The target is single-stranded DNA-binding protein from Clostridium.

Target sequence: MNNVSLIGRITRDLELKDFNDGKGFYTKFTLAINRIQRKDSQPEADFINVLVWNTLAETMCKYLGKGSQIGLTGRLCSSSYIDKDGNKKYSMEVVAEDFKFLDKKKEIV

Starting minibinder sequence: GDESKAMLANFIHNFFREYGPKESPKETAEMFKDMLLEDYEDFFEFESEEEAIEAVKEIAELIKEGYFEFDADYIPDEEGFQAFLEELLKLLQ

Computed backbone of the complex, before any changes:
């Protein structure tokens, strides 16, 4: 089983990319996820790279932007390689499967 | 900013996961090339088409040579992925 559930804020405006004469769509962004703040520490966040495909990407780009708070579910994808110094390097990203808009301040008269 | 080698490798692998089961290896590679040439400045922050092509070629070769490990939770179509990488390298030459 590979599934993650995240609540966070989008850190930059989204840009929908289309290719192959509109046959494919995607967007990429970074989600900021606040860590549980201990009383004796400064606020910290985790930054998670998110990749979104096709119809979900179109929907997210239409409704979301920098500062949007969302709930996101997806699949965790990782890779690693050994660099020229012999150090193992890792990369992780989430491929989104669904989202919910969580921003309570959006309602305008 | 600049993407790391591992980030580009992840994107190539995820692209294959999304389109590889739906298309032939050659068609998947053609789609990737189209995407790369359309988007290299905005999402990958390459400064030129040549830079983007060379980076993808380098990473594709390293993947084929076994320098990258991808997550194990998915049952990979390794034969299909290798065929996709071969076709992509042909298209970018």
């Amino acid at each position: 089983m590979n599934n993650v559930s995240l609540i966070g804020r989008i850190t930059r405006d989204l840009e929908l990319k289309d290719f192959n004469d509109g046959k494919g769509f995607y967007t990429k962004f970074t989600l900021a996820i606040n860590r549980i703040q201990r009383k004796d520490s400064q606020p910290e966040a985790d930054f998670i790279n998110v990749l979104v495909w096709n119809t979900l990407a179109e929907t997210m780009c239409k409704y979301l932007g920098k500062g949007s708070q969302i709930g996101l579910t997806g699949r965790l994808c990782s890779s690693s390689y050994i660099d020229k110094d012999g150090n193992k390097k890792y990369s992780m990203e989430v491929v989104a499967e669904d989202f919910k808009f969580l921003d309570k301040k959006k309602e305008i008269v | 900013g600049d993407e790391s080698k591992a980030m580009l490798a992840n994107f190539i692998h995820n692209f294959f996961r999304e389109y590889g089961p739906k298309e032939s290896p050659k068609e998947t590679a053609e789609m990737f090339k189209d995407m790369l040439l359309e988007d290299y400045e905005d999402f990958f922050e390459f400064e030129s088409e040549e830079e983007a092509i060379e980076a993808v070629k380098e990473i594709a070769e390293l993947i084929k040579e076994g320098y990258f490990e991808f997550d194990a939770d998915y049952i990979p179509d390794e034969e299909g992925f290798q065929a996709f990488l071969e076709e992509l390298l042909k298209l970018l030459q």

All structures and effects on binding described here are a prediction model's estimates, presumably reasonable but never measured.

The first design combined two mutations, Y to F at position 19 and D to H at position 39, and was predicted to bind much better. In the binder's first helix, position 19 gave up a hydrogen bond to the target's N54 but kept its packing against the target's F19 and W53 and now reached G24. In the second helix, H39 still lay against the target's K17 and Y26, trading a hydrogen bond to Y26 for one to the backbone of D18. Either mutation could have driven the gain, and both entered the baseline.

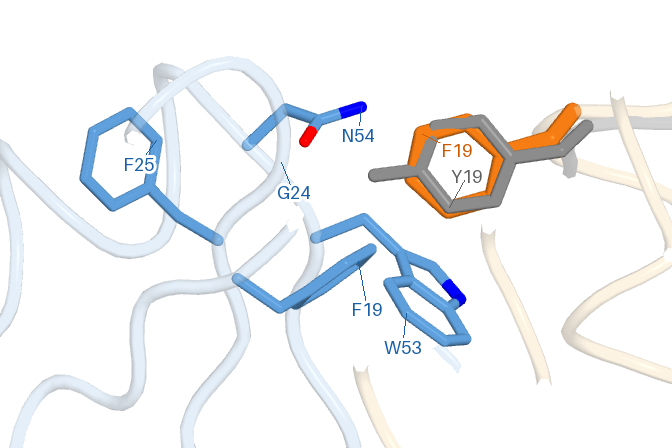
Y to F at position 19 beside the target's F19, G24, W53 and N54, with the old side chain gray, the new one orange and target residues blue. These views use one predicted model apiece and draw its polar contacts as dashes; the description keeps to bonds found in a majority of the models.

A to P at position 6 was predicted to strengthen binding. This residue, early in the first helix, kept its backbone hydrogen bond to the target's S79 and its contact with S91, while its other packing shifted from Y81 to K89 and Y90. Proline is often tolerated near the start of a helix, and its ring probably fitted well against this strand. It joined the baseline.

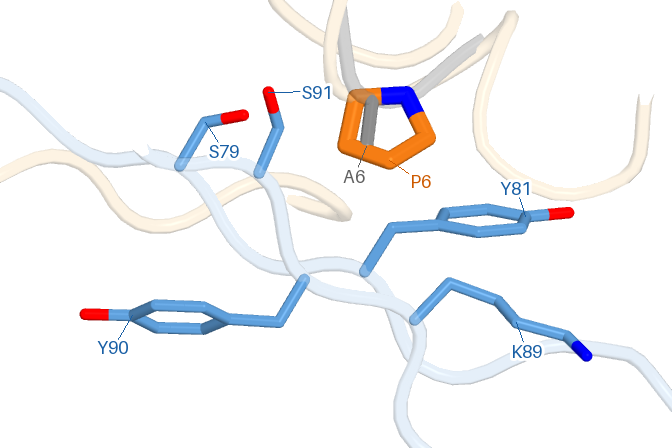
A to P at position 6, with the target's S79, Y81, K89, Y90 and S91.

E to F at position 18, in the first helix, gave a predicted loss. The glutamate had rested on the target's W53 and hydrogen-bonded to N54. Phenylalanine touched W53 and V95 but could not make that bond, and the binder's nearby N14 lost its hold on the target's L51 and E93. The added nonpolar contact apparently did not repay these losses, so E18 stayed.

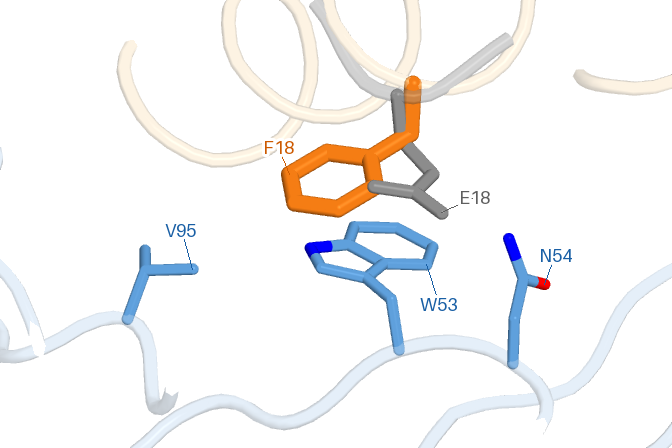
E to F at position 18, with the target's W53, N54 and V95.

With Y to E at position 67, predicted binding was essentially unchanged. This loop tyrosine had only grazed the target's S80, Y81 and I82, and glutamate likewise brushed S80 and Y81. Such a peripheral residue probably contributed little, and the baseline was retained.

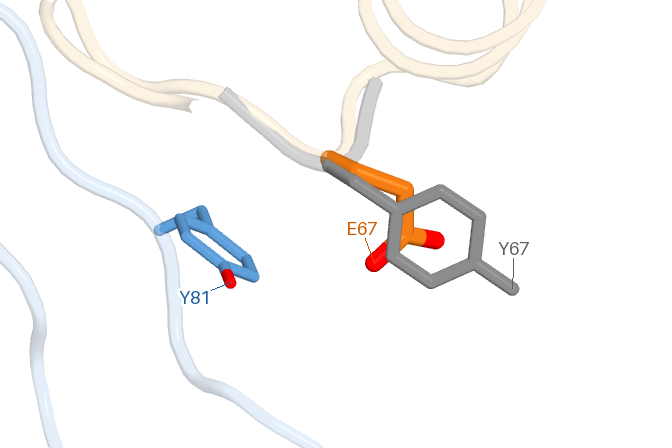
Y to E at position 67, near the target's Y81.

The design with K to H at position 5 was predicted to bind much worse and was dropped. The lysine, in the first helix, had lain against the target's Y81, whereas histidine found no lasting contact. A long, flexible chain may reach that ring more easily. The binder's distant D42 also lost its salt bridge to the target's K17, so the effect may not have been purely local.

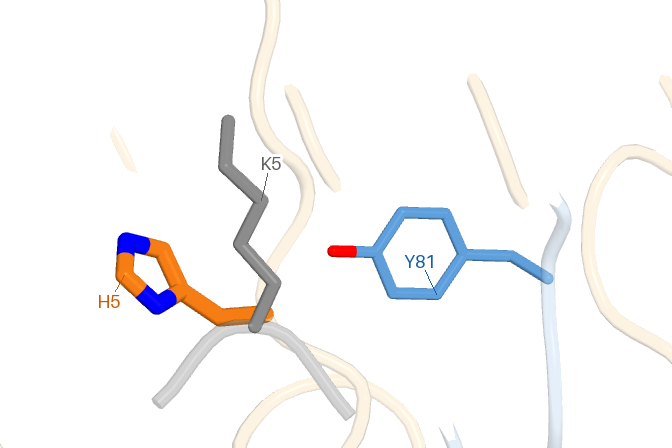
K to H at position 5, beside the target's Y81.

F to E at position 43 made no appreciable difference to predicted binding. In the second helix, phenylalanine had packed against the target's Y26 and K28. Glutamate stayed on Y26 and formed a salt bridge with K28, perhaps an even exchange for the ring's packing. The baseline kept F43.

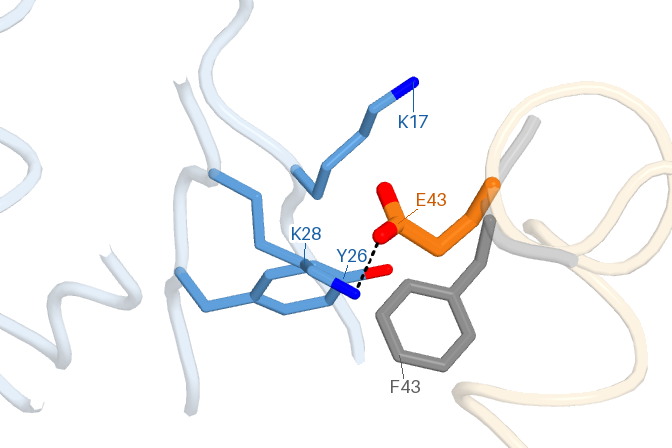
F to E at position 43, with the target's K17, Y26 and K28.

Y to N at position 74 left predicted binding about the same. This loop tyrosine had touched the target's R75, L76 and C77 and hydrogen-bonded to the L76 backbone, while asparagine made no persistent contact. Those interactions were apparently dispensable, a reminder that a contact in a model need not contribute much. The mutation was not kept.

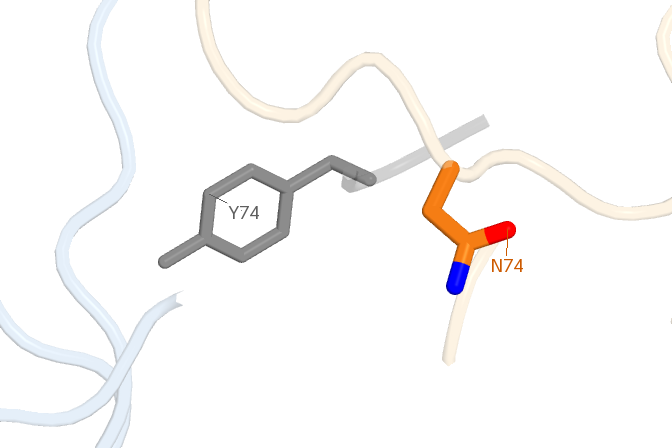
Y to N at position 74, with the old binder laid onto the new pose and no target residue close enough to be drawn.

M to L at position 35, in the second helix, was predicted to be neutral. Both side chains sat against the target's F19 and Y26, and one hydrophobic residue of similar size seemed to serve as well as the other. M35 remained in the baseline.

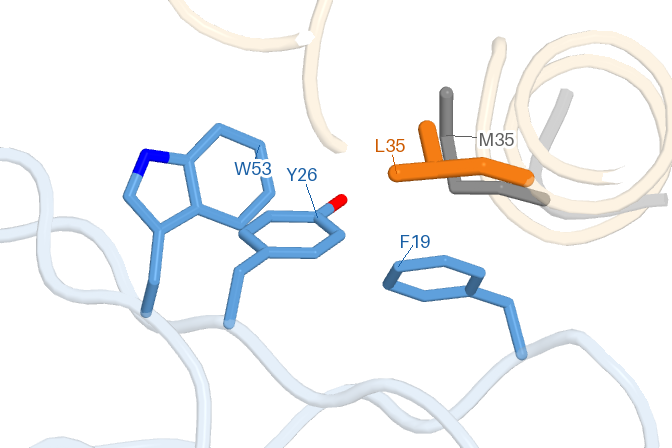
M to L at position 35, with the target's F19, Y26 and W53.

H to E at position 39 brought a large predicted loss and was discarded. Glutamate gained a salt bridge with the target's K17 but lost histidine's hydrogen bond to the D18 backbone. Hydrogen bonds from the binder's N14 to the target's E93, and from the binder's D34 to the target's N20 backbone, also disappeared. A charged glutamate cannot donate a hydrogen bond, and an exposed salt bridge was probably a poor replacement.

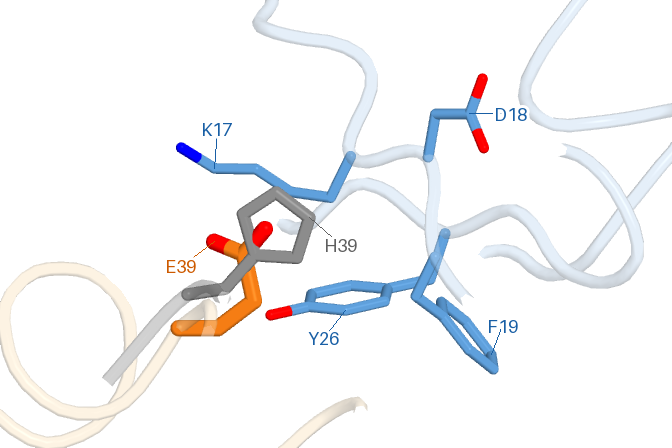
H to E at position 39, with the target's K17, D18, F19 and Y26.

Together, R to G at position 17 and D to N at position 42 were predicted to weaken binding greatly, and neither was kept. Each removed a like-charge pairing, the binder's R17 with the target's R75 and the binder's D42 with the target's E15. However, glycine made no stable contact and may have loosened the first helix, while N42 touched the target's K17 without the former salt bridge. The loss could not be assigned to either mutation alone.

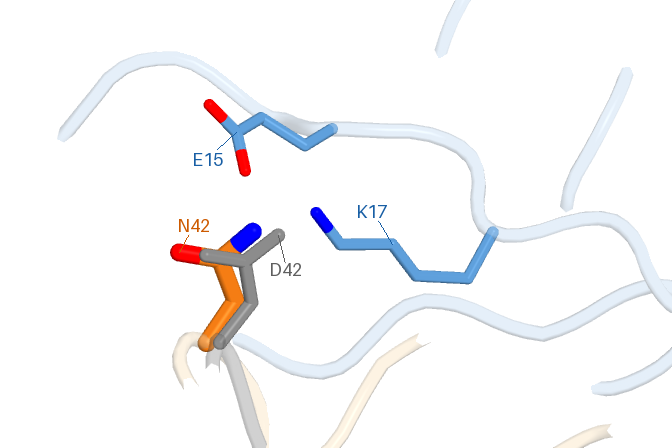
D to N at position 42, with the target's E15 and K17.

M to N at position 35 reduced predicted binding. Asparagine still touched the target's F19 and Y26 and even added a hydrogen bond to Y26. Since leucine had been tolerated, the likely explanation was that these rings favored a hydrophobic partner over a small polar one that is costly to bury. The baseline stood.

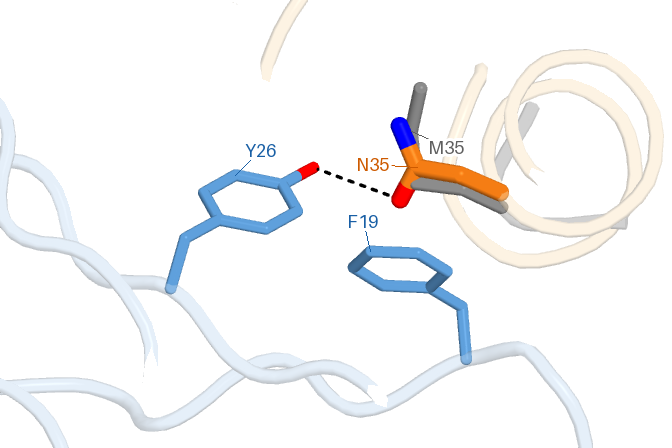
M to N at position 35, between the target's F19 and Y26.

For L to M at position 62, in the third helix, the prediction was no real change in binding. Leucine had made no regular contact with the target, while the longer methionine reached its Y81. That extra touch apparently added little, and it was not adopted.

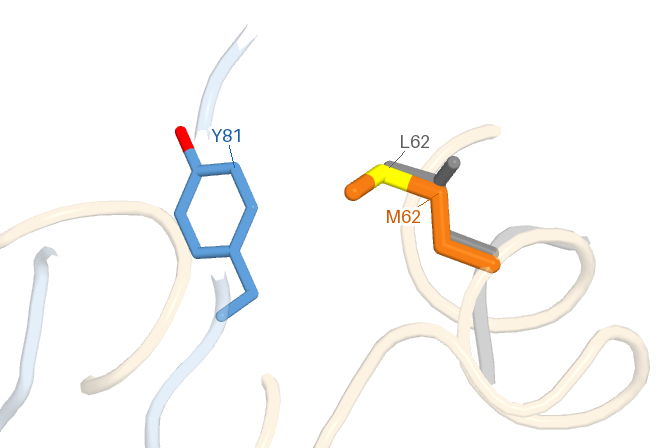
L to M at position 62, near the target's Y81.

The design pairing K to N at position 5 with F to L at position 15 was predicted to bind worse. N5 only skimmed the target's Y81, and L15, in the first helix, kept the target's W53 but lost its F19. Both shorter side chains thus gave up packing on aromatic rings, though their separate costs were unknown. The baseline retained K5 and F15.

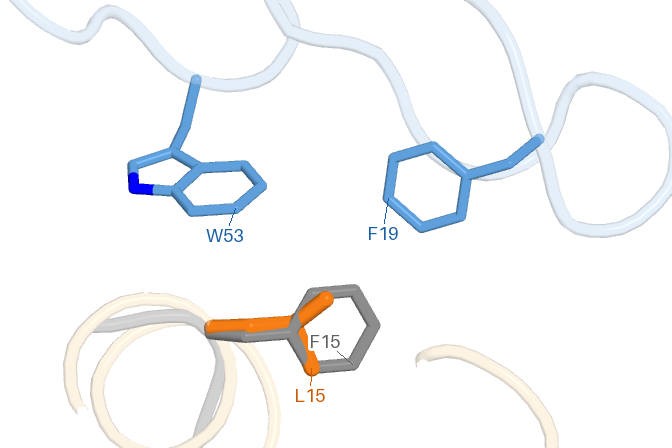
F to L at position 15, with the target's F19 and W53.

H to R at position 39 was predicted to weaken binding, though less than glutamate had. Arginine preserved the hydrogen bond to the target's D18 backbone and added a salt bridge with D18, but placed a positive charge beside the target's K17. The binder's M35 also came away from the target's Y26. Histidine, a compact and usually neutral hydrogen-bond donor, seemed to suit this site better than either charged residue, and it stayed.

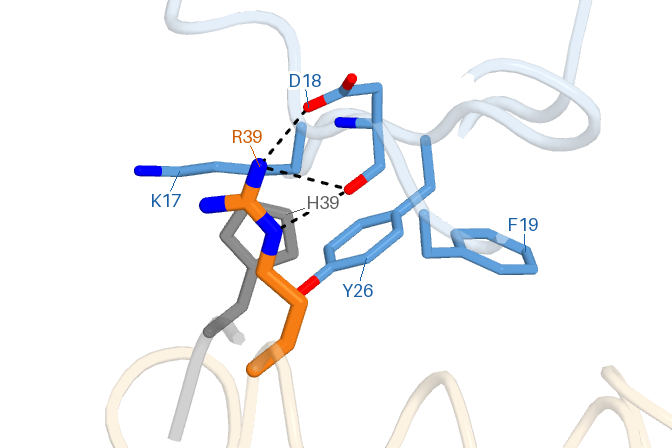
H to R at position 39, with the target's K17, D18, F19 and Y26.

Combining E to Y at position 18 with D to Q at position 71 produced a predicted loss. Like phenylalanine before it, Y18 packed on the target's W53 and V95 without bonding to N54, and the binder's N14 again lost the target's L51 and E93. In the loop, Q71 turned a glancing contact with the target's S78 into a hydrogen bond. The repeated pattern pointed toward position 18, although the mutations were not separated. Neither was carried forward.

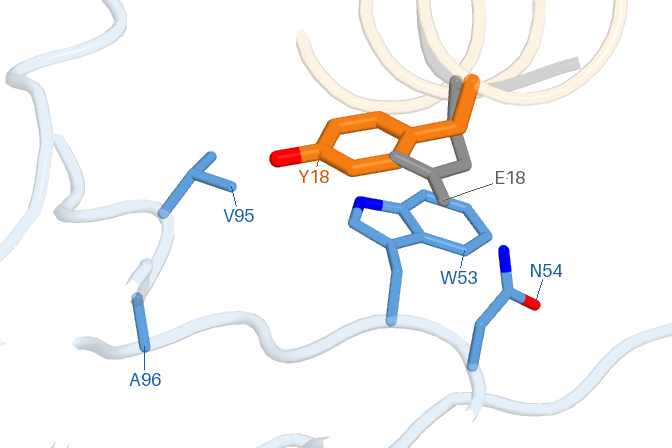
E to Y at position 18, with the target's W53, N54, V95 and A96.

Y to N at position 67 neither improved nor reduced predicted binding noticeably. Asparagine lightly brushed the target's S80, Y81 and I82, as tyrosine had. Together with the glutamate result, this suggested a permissive position, and the baseline was left alone.

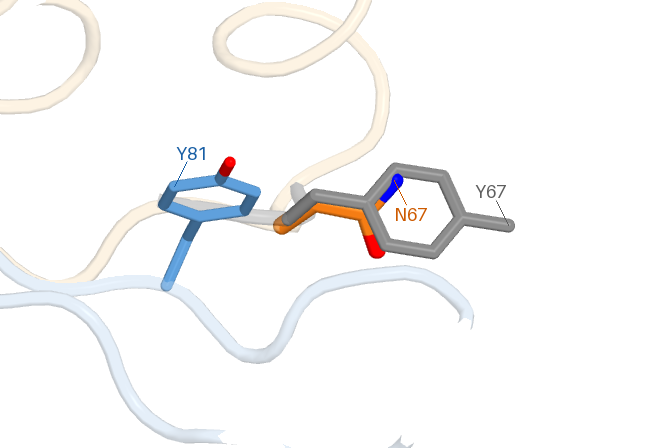
Y to N at position 67, near the target's Y81.

F to T at position 43 was predicted to improve binding. Threonine gave up the target's K28 but kept packing on Y26 and added a hydrogen bond to it. Elsewhere, the binder's M31 settled against the target's F19, and the binder's D71 formed a salt bridge with the target's R75. Glutamate had not helped here, so the benefit probably came from threonine's particular fit to Y26 or these wider adjustments, rather than polarity alone. This design became the baseline.

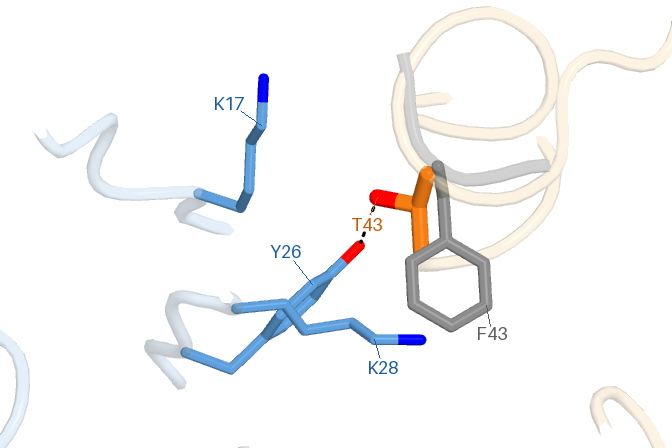
F to T at position 43, with the target's K17, Y26 and K28.

The best design overall therefore carried A to P at position 6, Y to F at position 19, D to H at position 39 and F to T at position 43. It was predicted to bind much better than the starting minibinder, with a confidently modelled interface.

Final sequence: GDESKPMLANFIHNFFREFGPKESPKETAEMFKDMLLEHYEDTFEFESEEEAIEAVKEIAELIKEGYFEFDADYIPDEEGFQAFLEELLKLLQ

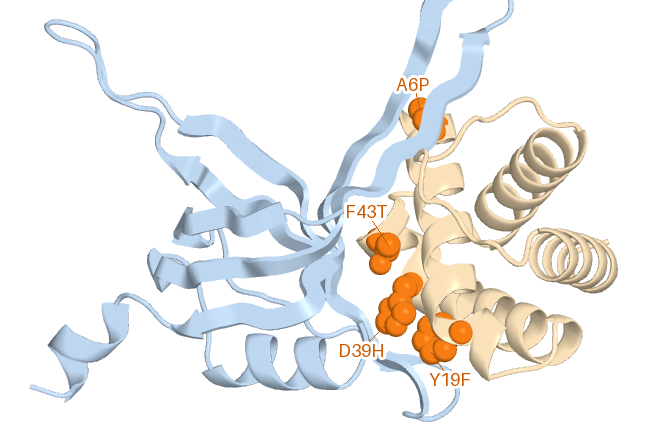
The whole final complex, with the target pale blue, the binder pale orange and side chains that differ from the start as orange spheres.

The predictions favored a binder that covered the target's aromatic F19, Y26 and W53 with hydrophobic side chains: phenylalanines at binder positions 11, 15 and 19, and methionine or leucine at 35. Around this patch they favored specific polar partners, with the binder's H39 bonding to the target's D18 backbone, T43 to Y26, E18 to N54 and N14 to E93. An acidic residue at binder position 42 paired with the target's K17, although its contribution was not isolated.

Along the target's S78 to Y81 and K89 to S91, the preferred binder had proline at position 6 and a long lysine at 5, with backbone hydrogen bonds from its loop residues 69 and 71. The mutations tried at binder positions 62, 67 and 74 mattered little. The predictions argued against aromatic rings at 18, a small polar residue at 35, glutamate or arginine at 39 and shorter side chains at 5, and less certainly against leucine at 15 or glycine at 17. A new salt bridge or hydrogen bond was not enough to improve predicted binding when it displaced a better-suited interaction.